The target is a DUF1540 domain-containing protein from Clostridium.

Target sequence: MNKLGCSAMDCVNNISGLCSANVILVTGHDASSSSGTQCGTFAEKSFKNAVTSVGNTNYVGELKQIFSNNSEILMSPEVKCEARKCAYNKRGECSADNLVIFGPEARSSYGTACETFIEG

Starting antibody Fv, numbered sequentially along each chain: VH: EVQLVESGAEVKKPGSSVKVSCKASGDNVLYSIYSWVRQAPGQGLEWMGGIVPIHGIENYAQKFQGRVTITADESTSTAYMELSSLRSEDTAVYYCARLGVYYNEDTGDYDIDVVWGQGTTVTVSS VL: QSALTQPASVSGSLGQSVTISCTGSSSDVGDYYNGSWYQQHPGKAPNLMIYDDDRASGVSNRFSGSKSGNTASLTISGLQAEDEADYYCSSVADDGTYVFGGGTKLTVL

Here is the predicted structure of the unmutated complex.
């Protein structure tokens, strides 16, 4: 399981810097740096997006995270990735043990980036 | 399993306000969405607004914007709807509804459901 | 303010099938329809039957939901007397509000 931290606090899936989605997609097929990638699953906090995201919510991970003493990340999504030049991309899945999605001011996917991206 | 229990029936005068409570019991879900839906006698269901407590997000039907306030208290698992400037047309049964997830001990899995309160009759008359 | 259109009533004989339609406009249903169906017996709160085209937990397999374009359908097969009720569709509209259809009264003959 990848352990993901996310600074996009305006995302409906962001709970205290963690991601409650079951699956996310990092986009940026031809990206050669972090700035060319985005979290394609980003959805701005709104009533509509809260309702429509219920089917992609990691309820098991939420329970595990609640009953932990916050010693480690237990709630994290499966990370699929389109960024073919990333060293961690193994057949469209991220192989990094720890990921950071950056976008503290993001209002859309374009305001986010995979900070863990390494060209290889 | 979630049960939603609403506050009791109310008789109100025009121009006043009413606040209906909705207490959820029997679960430990982290993510829920409460809606308030009313039904006038002989009429259909009318969504008034909703709240997502974990995110502090509210939304209201335009018809009720400015007259309705929906809040939630996570510590007591209770949602509230307050409707102000009451008119006779506001006479209705007021339901709370919760979209959420409950744990099914028989399957060891989580199910998505929408659970409704029993309804609160609000009568507005002079 | 119902932006979802349902027939006012439908009827069917015991053991037959009926389908209740629910049609919205593109501004009210949008490209990502996420609709639900509720059953309401007289004097009782509504009960969830279909969420996003899947049966709710504990709901008979006689009930099924489907959608195509701006139209959702609830199909009830093997009609029984207790199926006589009002049925409502719902969706999240493009403006972020939740909407109900006007309701369909099902009469079992």

All structures and outcomes here come from computed predictions, not measurements.

The first trial makes VH I54->L/H55->L/I57->F in CDR-H2. VH I54 rests against target I15, VH H55 hydrogen-bonds to the backbone of target V12, and VH I57 lies along target K45, S46 and F47. These substitutions are predicted to impair binding, so the starting design remains the parent, the best design so far. The variant cannot be placed reliably. A leucine side chain cannot make histidine's hydrogen bond, though any of the substitutions could be responsible.

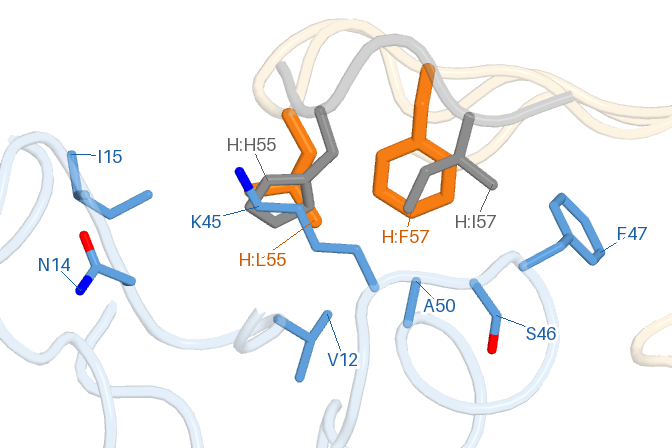
VH I57->F/H55->L near target V12, I15, K45 and F47, with old side chains gray, new ones orange and target residues blue. The close-ups each come from a single predicted structure, whose polar contacts are dashed; the discussion ignores those that don't recur across predictions.

Next comes VH I33->K/I57->Q. VH I33, in CDR-H1, sits against target F47, A50 and V51, and VH I57 also meets target F47. Relative to the parent, the predicted effect is a large reduction in binding. No dependable pose emerges, but burying polar side chains against this hydrophobic patch would plausibly be costly.

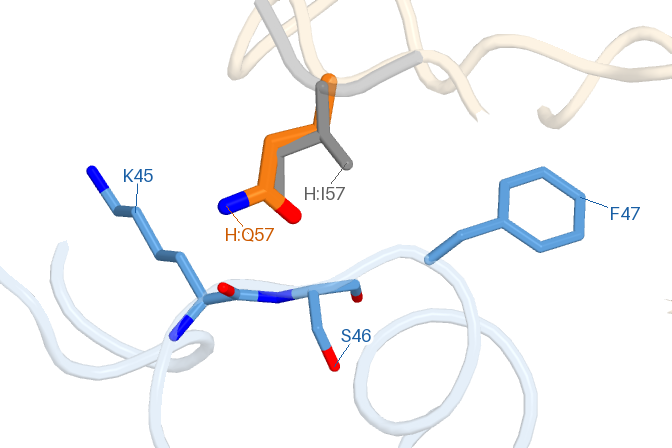
VH I57->Q overlaid on the parent's pose, beside target K45, S46 and F47.

VH I33->S/VL N34->M shrinks the same isoleucine and replaces a CDR-L1 asparagine that grazes target V51 and T52. Compared with the parent, this binder shows a large loss of predicted affinity. Its contacts are uncertain. Serine may leave a gap over target F47, A50 and V51, although the methionine could also contribute.

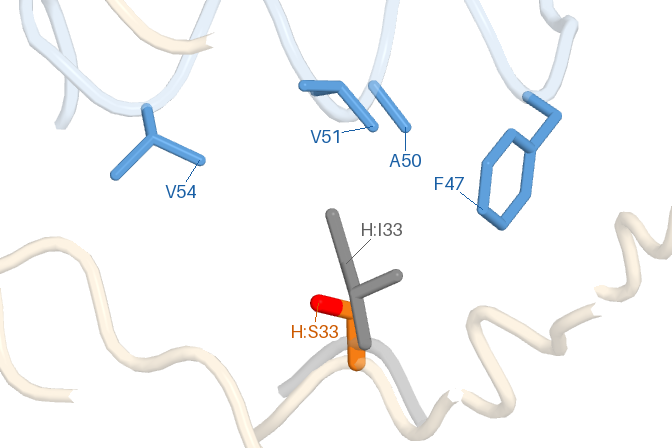
VH I33->S on the parent's pose, with target F47, A50, V51 and V54.

In VH G50->F/VL A93->Q, the old CDR-H2 glycine just reaches target F47, and the CDR-L3 alanine brushes target K48. The pair is expected to impair binding severely, and the complex cannot be modelled with confidence. One reading is that the glycine leaves room for the target's ring, which a second ring would crowd.

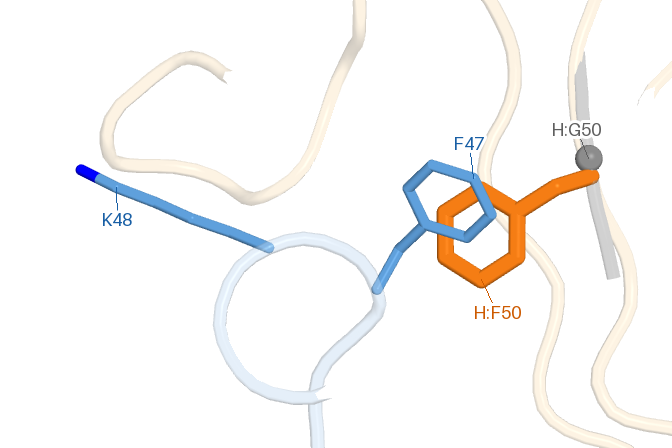
VH G50->F superimposed on the parent's pose, near target F47 and K48.

VH Y34->T/G50->A changes two residues at the fringe of target F47. What this variant does to predicted binding is essentially nothing, and the parent stays. VH A50 now packs against target F47, while VH V52 loses that contact and VH T34 has no lasting partner. A methyl group seems to fit here, perhaps just trading one contact for another.

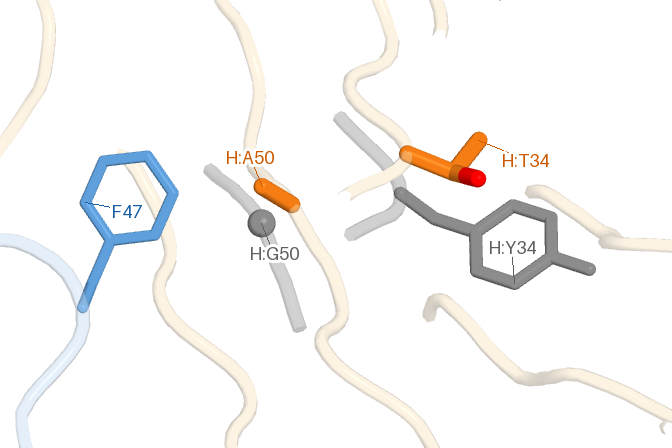
VH G50->A/Y34->T beside target F47.

VH H55->K/VL N34->H replaces the histidine touching target V12 and K45 and the asparagine near target V51 and T52. Against the parent, this binder shows about the same computed affinity and is not kept. VH K55 preserves the hydrogen bond to target V12 and forms a salt bridge with target E62, while VL H34 settles against target V51 and T52. Losses elsewhere, including CDR-H1 contacts with target A50, may cancel these gains.

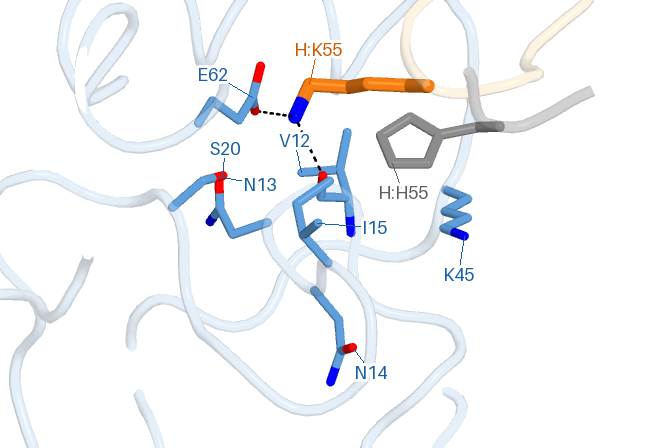
VH H55->K among target V12, I15, K45 and E62.

The next trial is VH I51->E/VH N59->F/VL G96->D. In CDR-H2, VH N59 packs against target F47 and VH I51 skims it, while VL G96 in CDR-L3 lightly touches target F47 and K48. The combination is predicted to weaken binding. Yet VH F59 and VL D96 both contact target S46 and F47, and the aspartate hydrogen-bonds to the target backbone. VH E51 finds no steady partner. The contacts do not readily explain the loss.

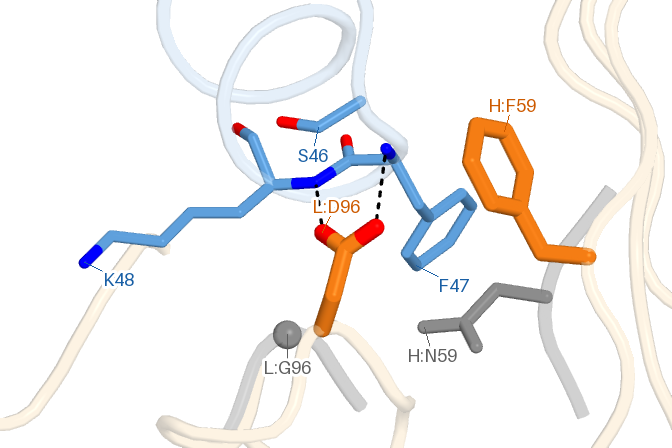
VL G96->D/VH N59->F with target S46, F47 and K48.

VH G50->W/VH L99->Y/VL Y98->V alters the glycine beside target F47, a CDR-H3 leucine resting on target V54, and a CDR-L3 tyrosine without consistent target contact. The expected effect is to reduce binding sharply. No trustworthy pose is available, but tryptophan could crowd target F47, and the other substitutions may add their own costs.

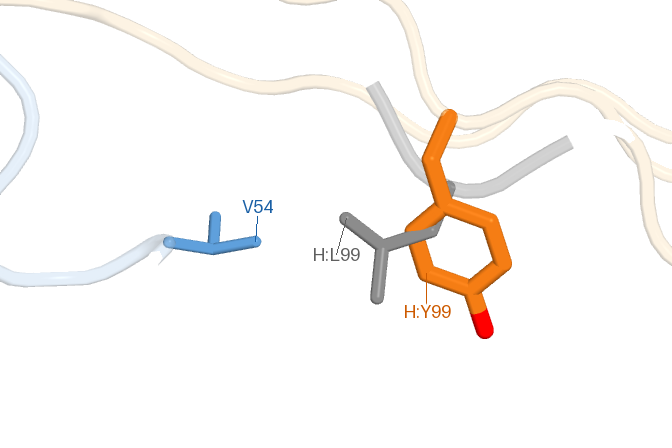
VH L99->Y placed on the parent's pose, next to target V54.

VH L30->I/Y31->R changes neighbours in CDR-H1. The leucine touches target E62 and I66, and the tyrosine hydrogen-bonds to the backbone of target A50. This binder shows a gain in predicted affinity and becomes the parent. VH I30 now meets target Y59 and L63, while VH R31 lies against target Y59 and forms a salt bridge with target E62. Closer engagement of this helix may outweigh the lost contact between VH I54 and target I15.

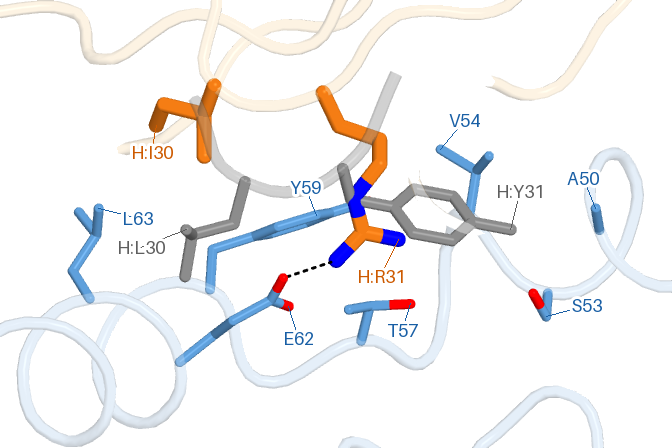
VH Y31->R/L30->I with target A50, Y59, E62 and L63.

On this new parent comes VH G50->L/VH V52->L/VL D94->G. VH G50 borders target F47, VH V52 contacts target F47 and A50, and VL D94 in CDR-L3 pairs with the charge of target K48. These substitutions are expected to impair binding greatly, and the pose is unresolved. The leucines may overfill the space around target F47, while glycine cannot supply the salt bridge.

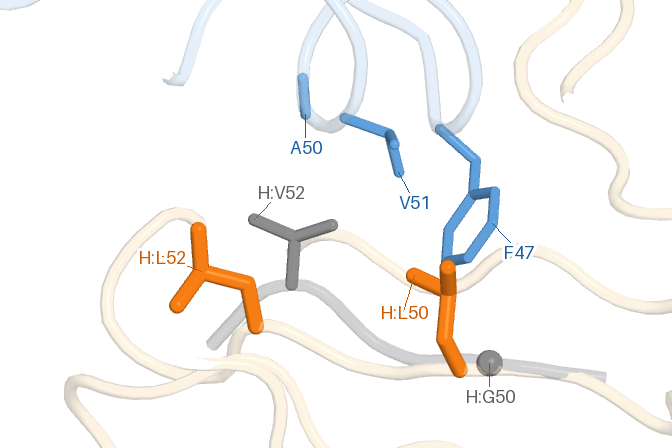
VH V52->L/G50->L overlaid on the parent's pose, with target F47, A50 and V51.

VH H55->K now appears alone, replacing a histidine that touches target V12 and hydrogen-bonds to its backbone. Relative to the parent, it reduces predicted binding by a wide margin, leaving no reliable pose. The same lysine is tolerated in the earlier trial, alongside VL H34 and the original CDR-H1. Perhaps it now competes with VH R31 for target E62, or perhaps VL H34 compensates for it in that pairing.

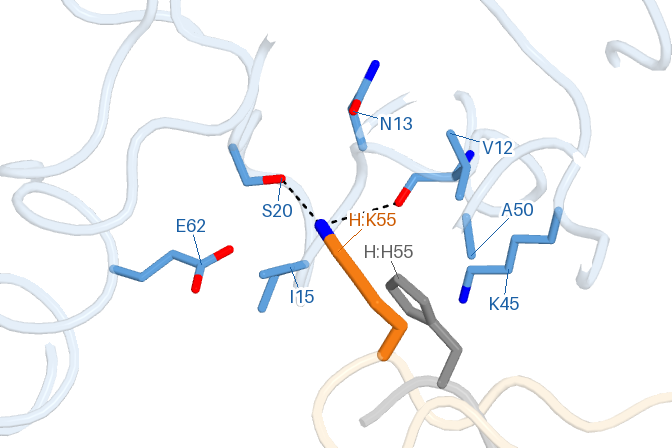
VH H55->K near target V12, I15, K45 and E62.

In VH S32->G/VL A93->L, the CDR-H1 serine has no stable target contact and the CDR-L3 alanine only brushes target K48. The binder carrying both shows higher modelled affinity and becomes the parent. Neither new residue touches the target more than before. However, VH D27 gains a hydrogen bond to target Y59, VH R31 reaches target I66, and VH I54 regains target I15. The benefit looks indirect, possibly through a change in loop shape.

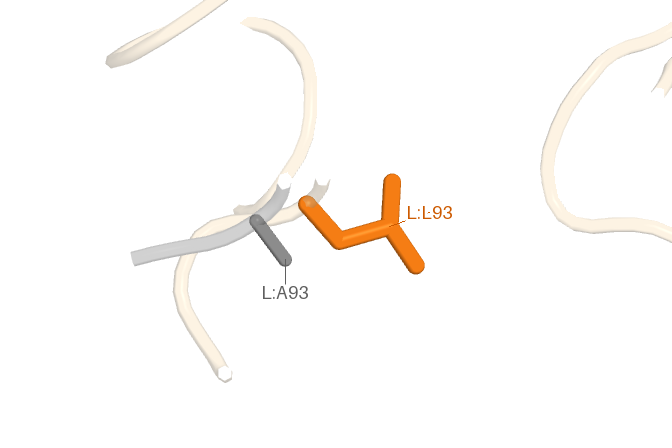
VL A93->L, with no target residue close enough to draw.

VH D27->E/VH Y110->D/VL V92->L follows. VH D27 in CDR-H1 and VH Y110 in CDR-H3 both contact target Y59, while VL V92 in CDR-L3 meets target K48 and V51. The set is predicted to improve binding and is carried forward. VH E27 and VL L92 keep their predecessors' contacts, and VH D110 only grazes the target. VL Y98 now packs against target F47 and V51, and VL D94 gains a backbone hydrogen bond to target K48, although VL Y51 lets go of target V51 and V54. A better-seated CDR-L3 may explain the gain.

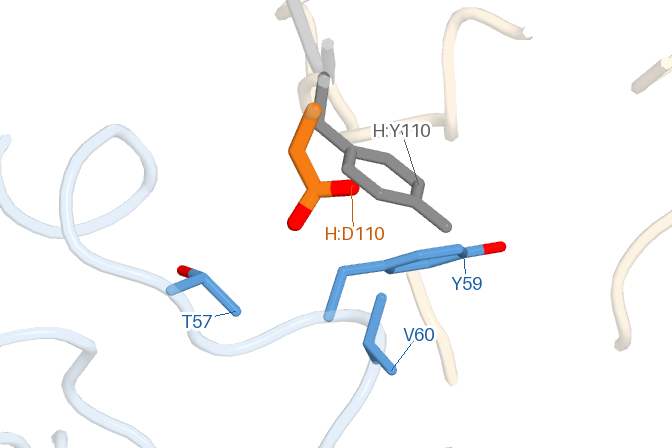
VH Y110->D beside target T57, Y59 and V60.

VH R31->I removes the arginine that touches target Y59 and I66 and forms a salt bridge with target E62. Its predicted effect is to improve binding, making this variant the parent. VH I31 nestles against target Y59, E62 and L63, and VH N28 and VH I30 reach target F67, while VH E27 loses target Y59. Hydrophobic packing along this helix seems worth more than the salt bridge, whose charges water can also satisfy.

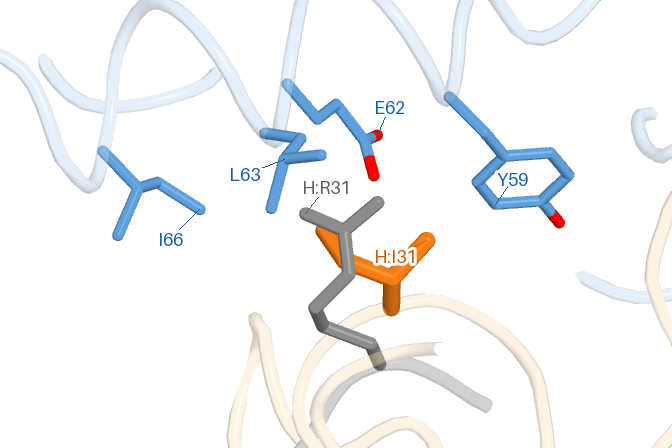
VH R31->I with target Y59, E62, L63 and I66.

VH I33->F/I57->W/N59->K enlarges residues of CDR-H1 and CDR-H2 that all lie against target F47. Compared with the parent, this binder shows a steep loss of computed affinity. Its placement is uncertain, but bulkier rings and a new charge may disrupt an already snug pocket.

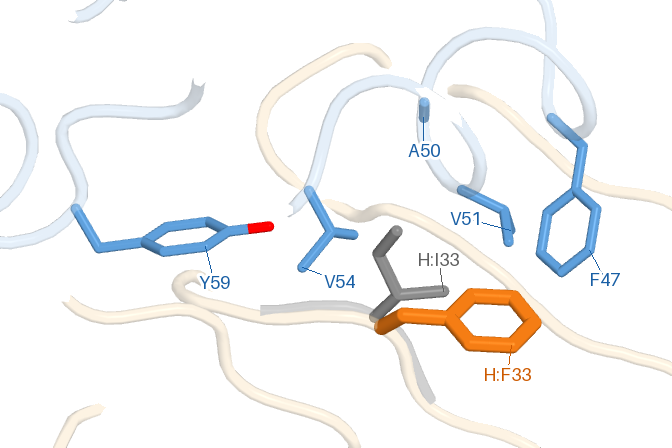
VH I33->F on the parent's pose, among target F47, A50, V51 and V54.

VH G50->F/I57->Q replaces the glycine bordering target F47 and the isoleucine spanning target K45, S46 and F47. The pair is predicted to impair binding badly, and no convincing pose results. Crowding and lost hydrophobic packing are both plausible causes, since neither substitution is tested alone.

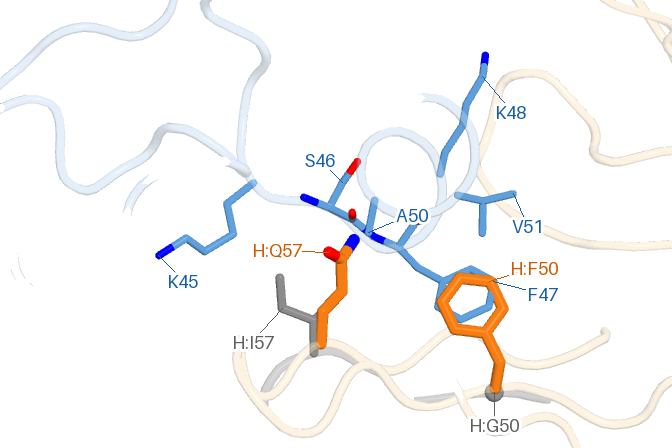
VH I57->Q/G50->F superimposed on the parent's pose, near target K45, S46, F47 and K48.

The best design is the parent produced by VH R31->I, and it is predicted to bind far better than the start, with a confidently modelled interface. Altogether it carries VH D27->E/L30->I/Y31->I/S32->G/Y110->D and VL V92->L/A93->L.

Final sequences: VH: EVQLVESGAEVKKPGSSVKVSCKASGENVIIGIYSWVRQAPGQGLEWMGGIVPIHGIENYAQKFQGRVTITADESTSTAYMELSSLRSEDTAVYYCARLGVYYNEDTGDDDIDVVWGQGTTVTVSS VL: QSALTQPASVSGSLGQSVTISCTGSSSDVGDYYNGSWYQQHPGKAPNLMIYDDDRASGVSNRFSGSKSGNTASLTISGLQAEDEADYYCSSLLDDGTYVFGGGTKLTVL

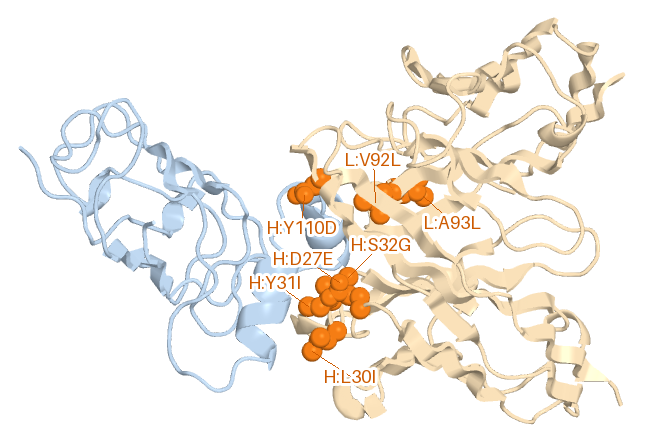
The final complex, with the target pale blue, the binder pale orange and side chains that differ from the start as orange spheres.

The predictions favor a close-fitting, largely hydrophobic pocket around target F47, A50 and V51. Medium aliphatic side chains at VH I33, VH V52, VH I57 and VL L92 line it, together with VH N59 and the aromatic VH W47 and VL Y98. VH position 50 appears to need glycine or alanine. Every variant with something larger there, or with a polar or aromatic replacement at VH I33 or VH I57, loses predicted affinity, though always in company with other substitutions.

Along the target helix from Y59 to F67, the predictions favor nonpolar packing from VH positions 30 and 31, most clearly isoleucine over arginine at 31. Aliphatic residues extend that surface, with VH I54 against target I15 and I66, VH V101 against target Y59, and VH L99 and VH I112 against target V54.

Among the polar contacts, the predictions favor keeping VH H55 at the backbone of target V12 and, less certainly, VL D94 at target K48. They argue against crowding the pocket, stripping its hydrophobic lining, or assuming that a substitution tolerated in one parent will suit the next.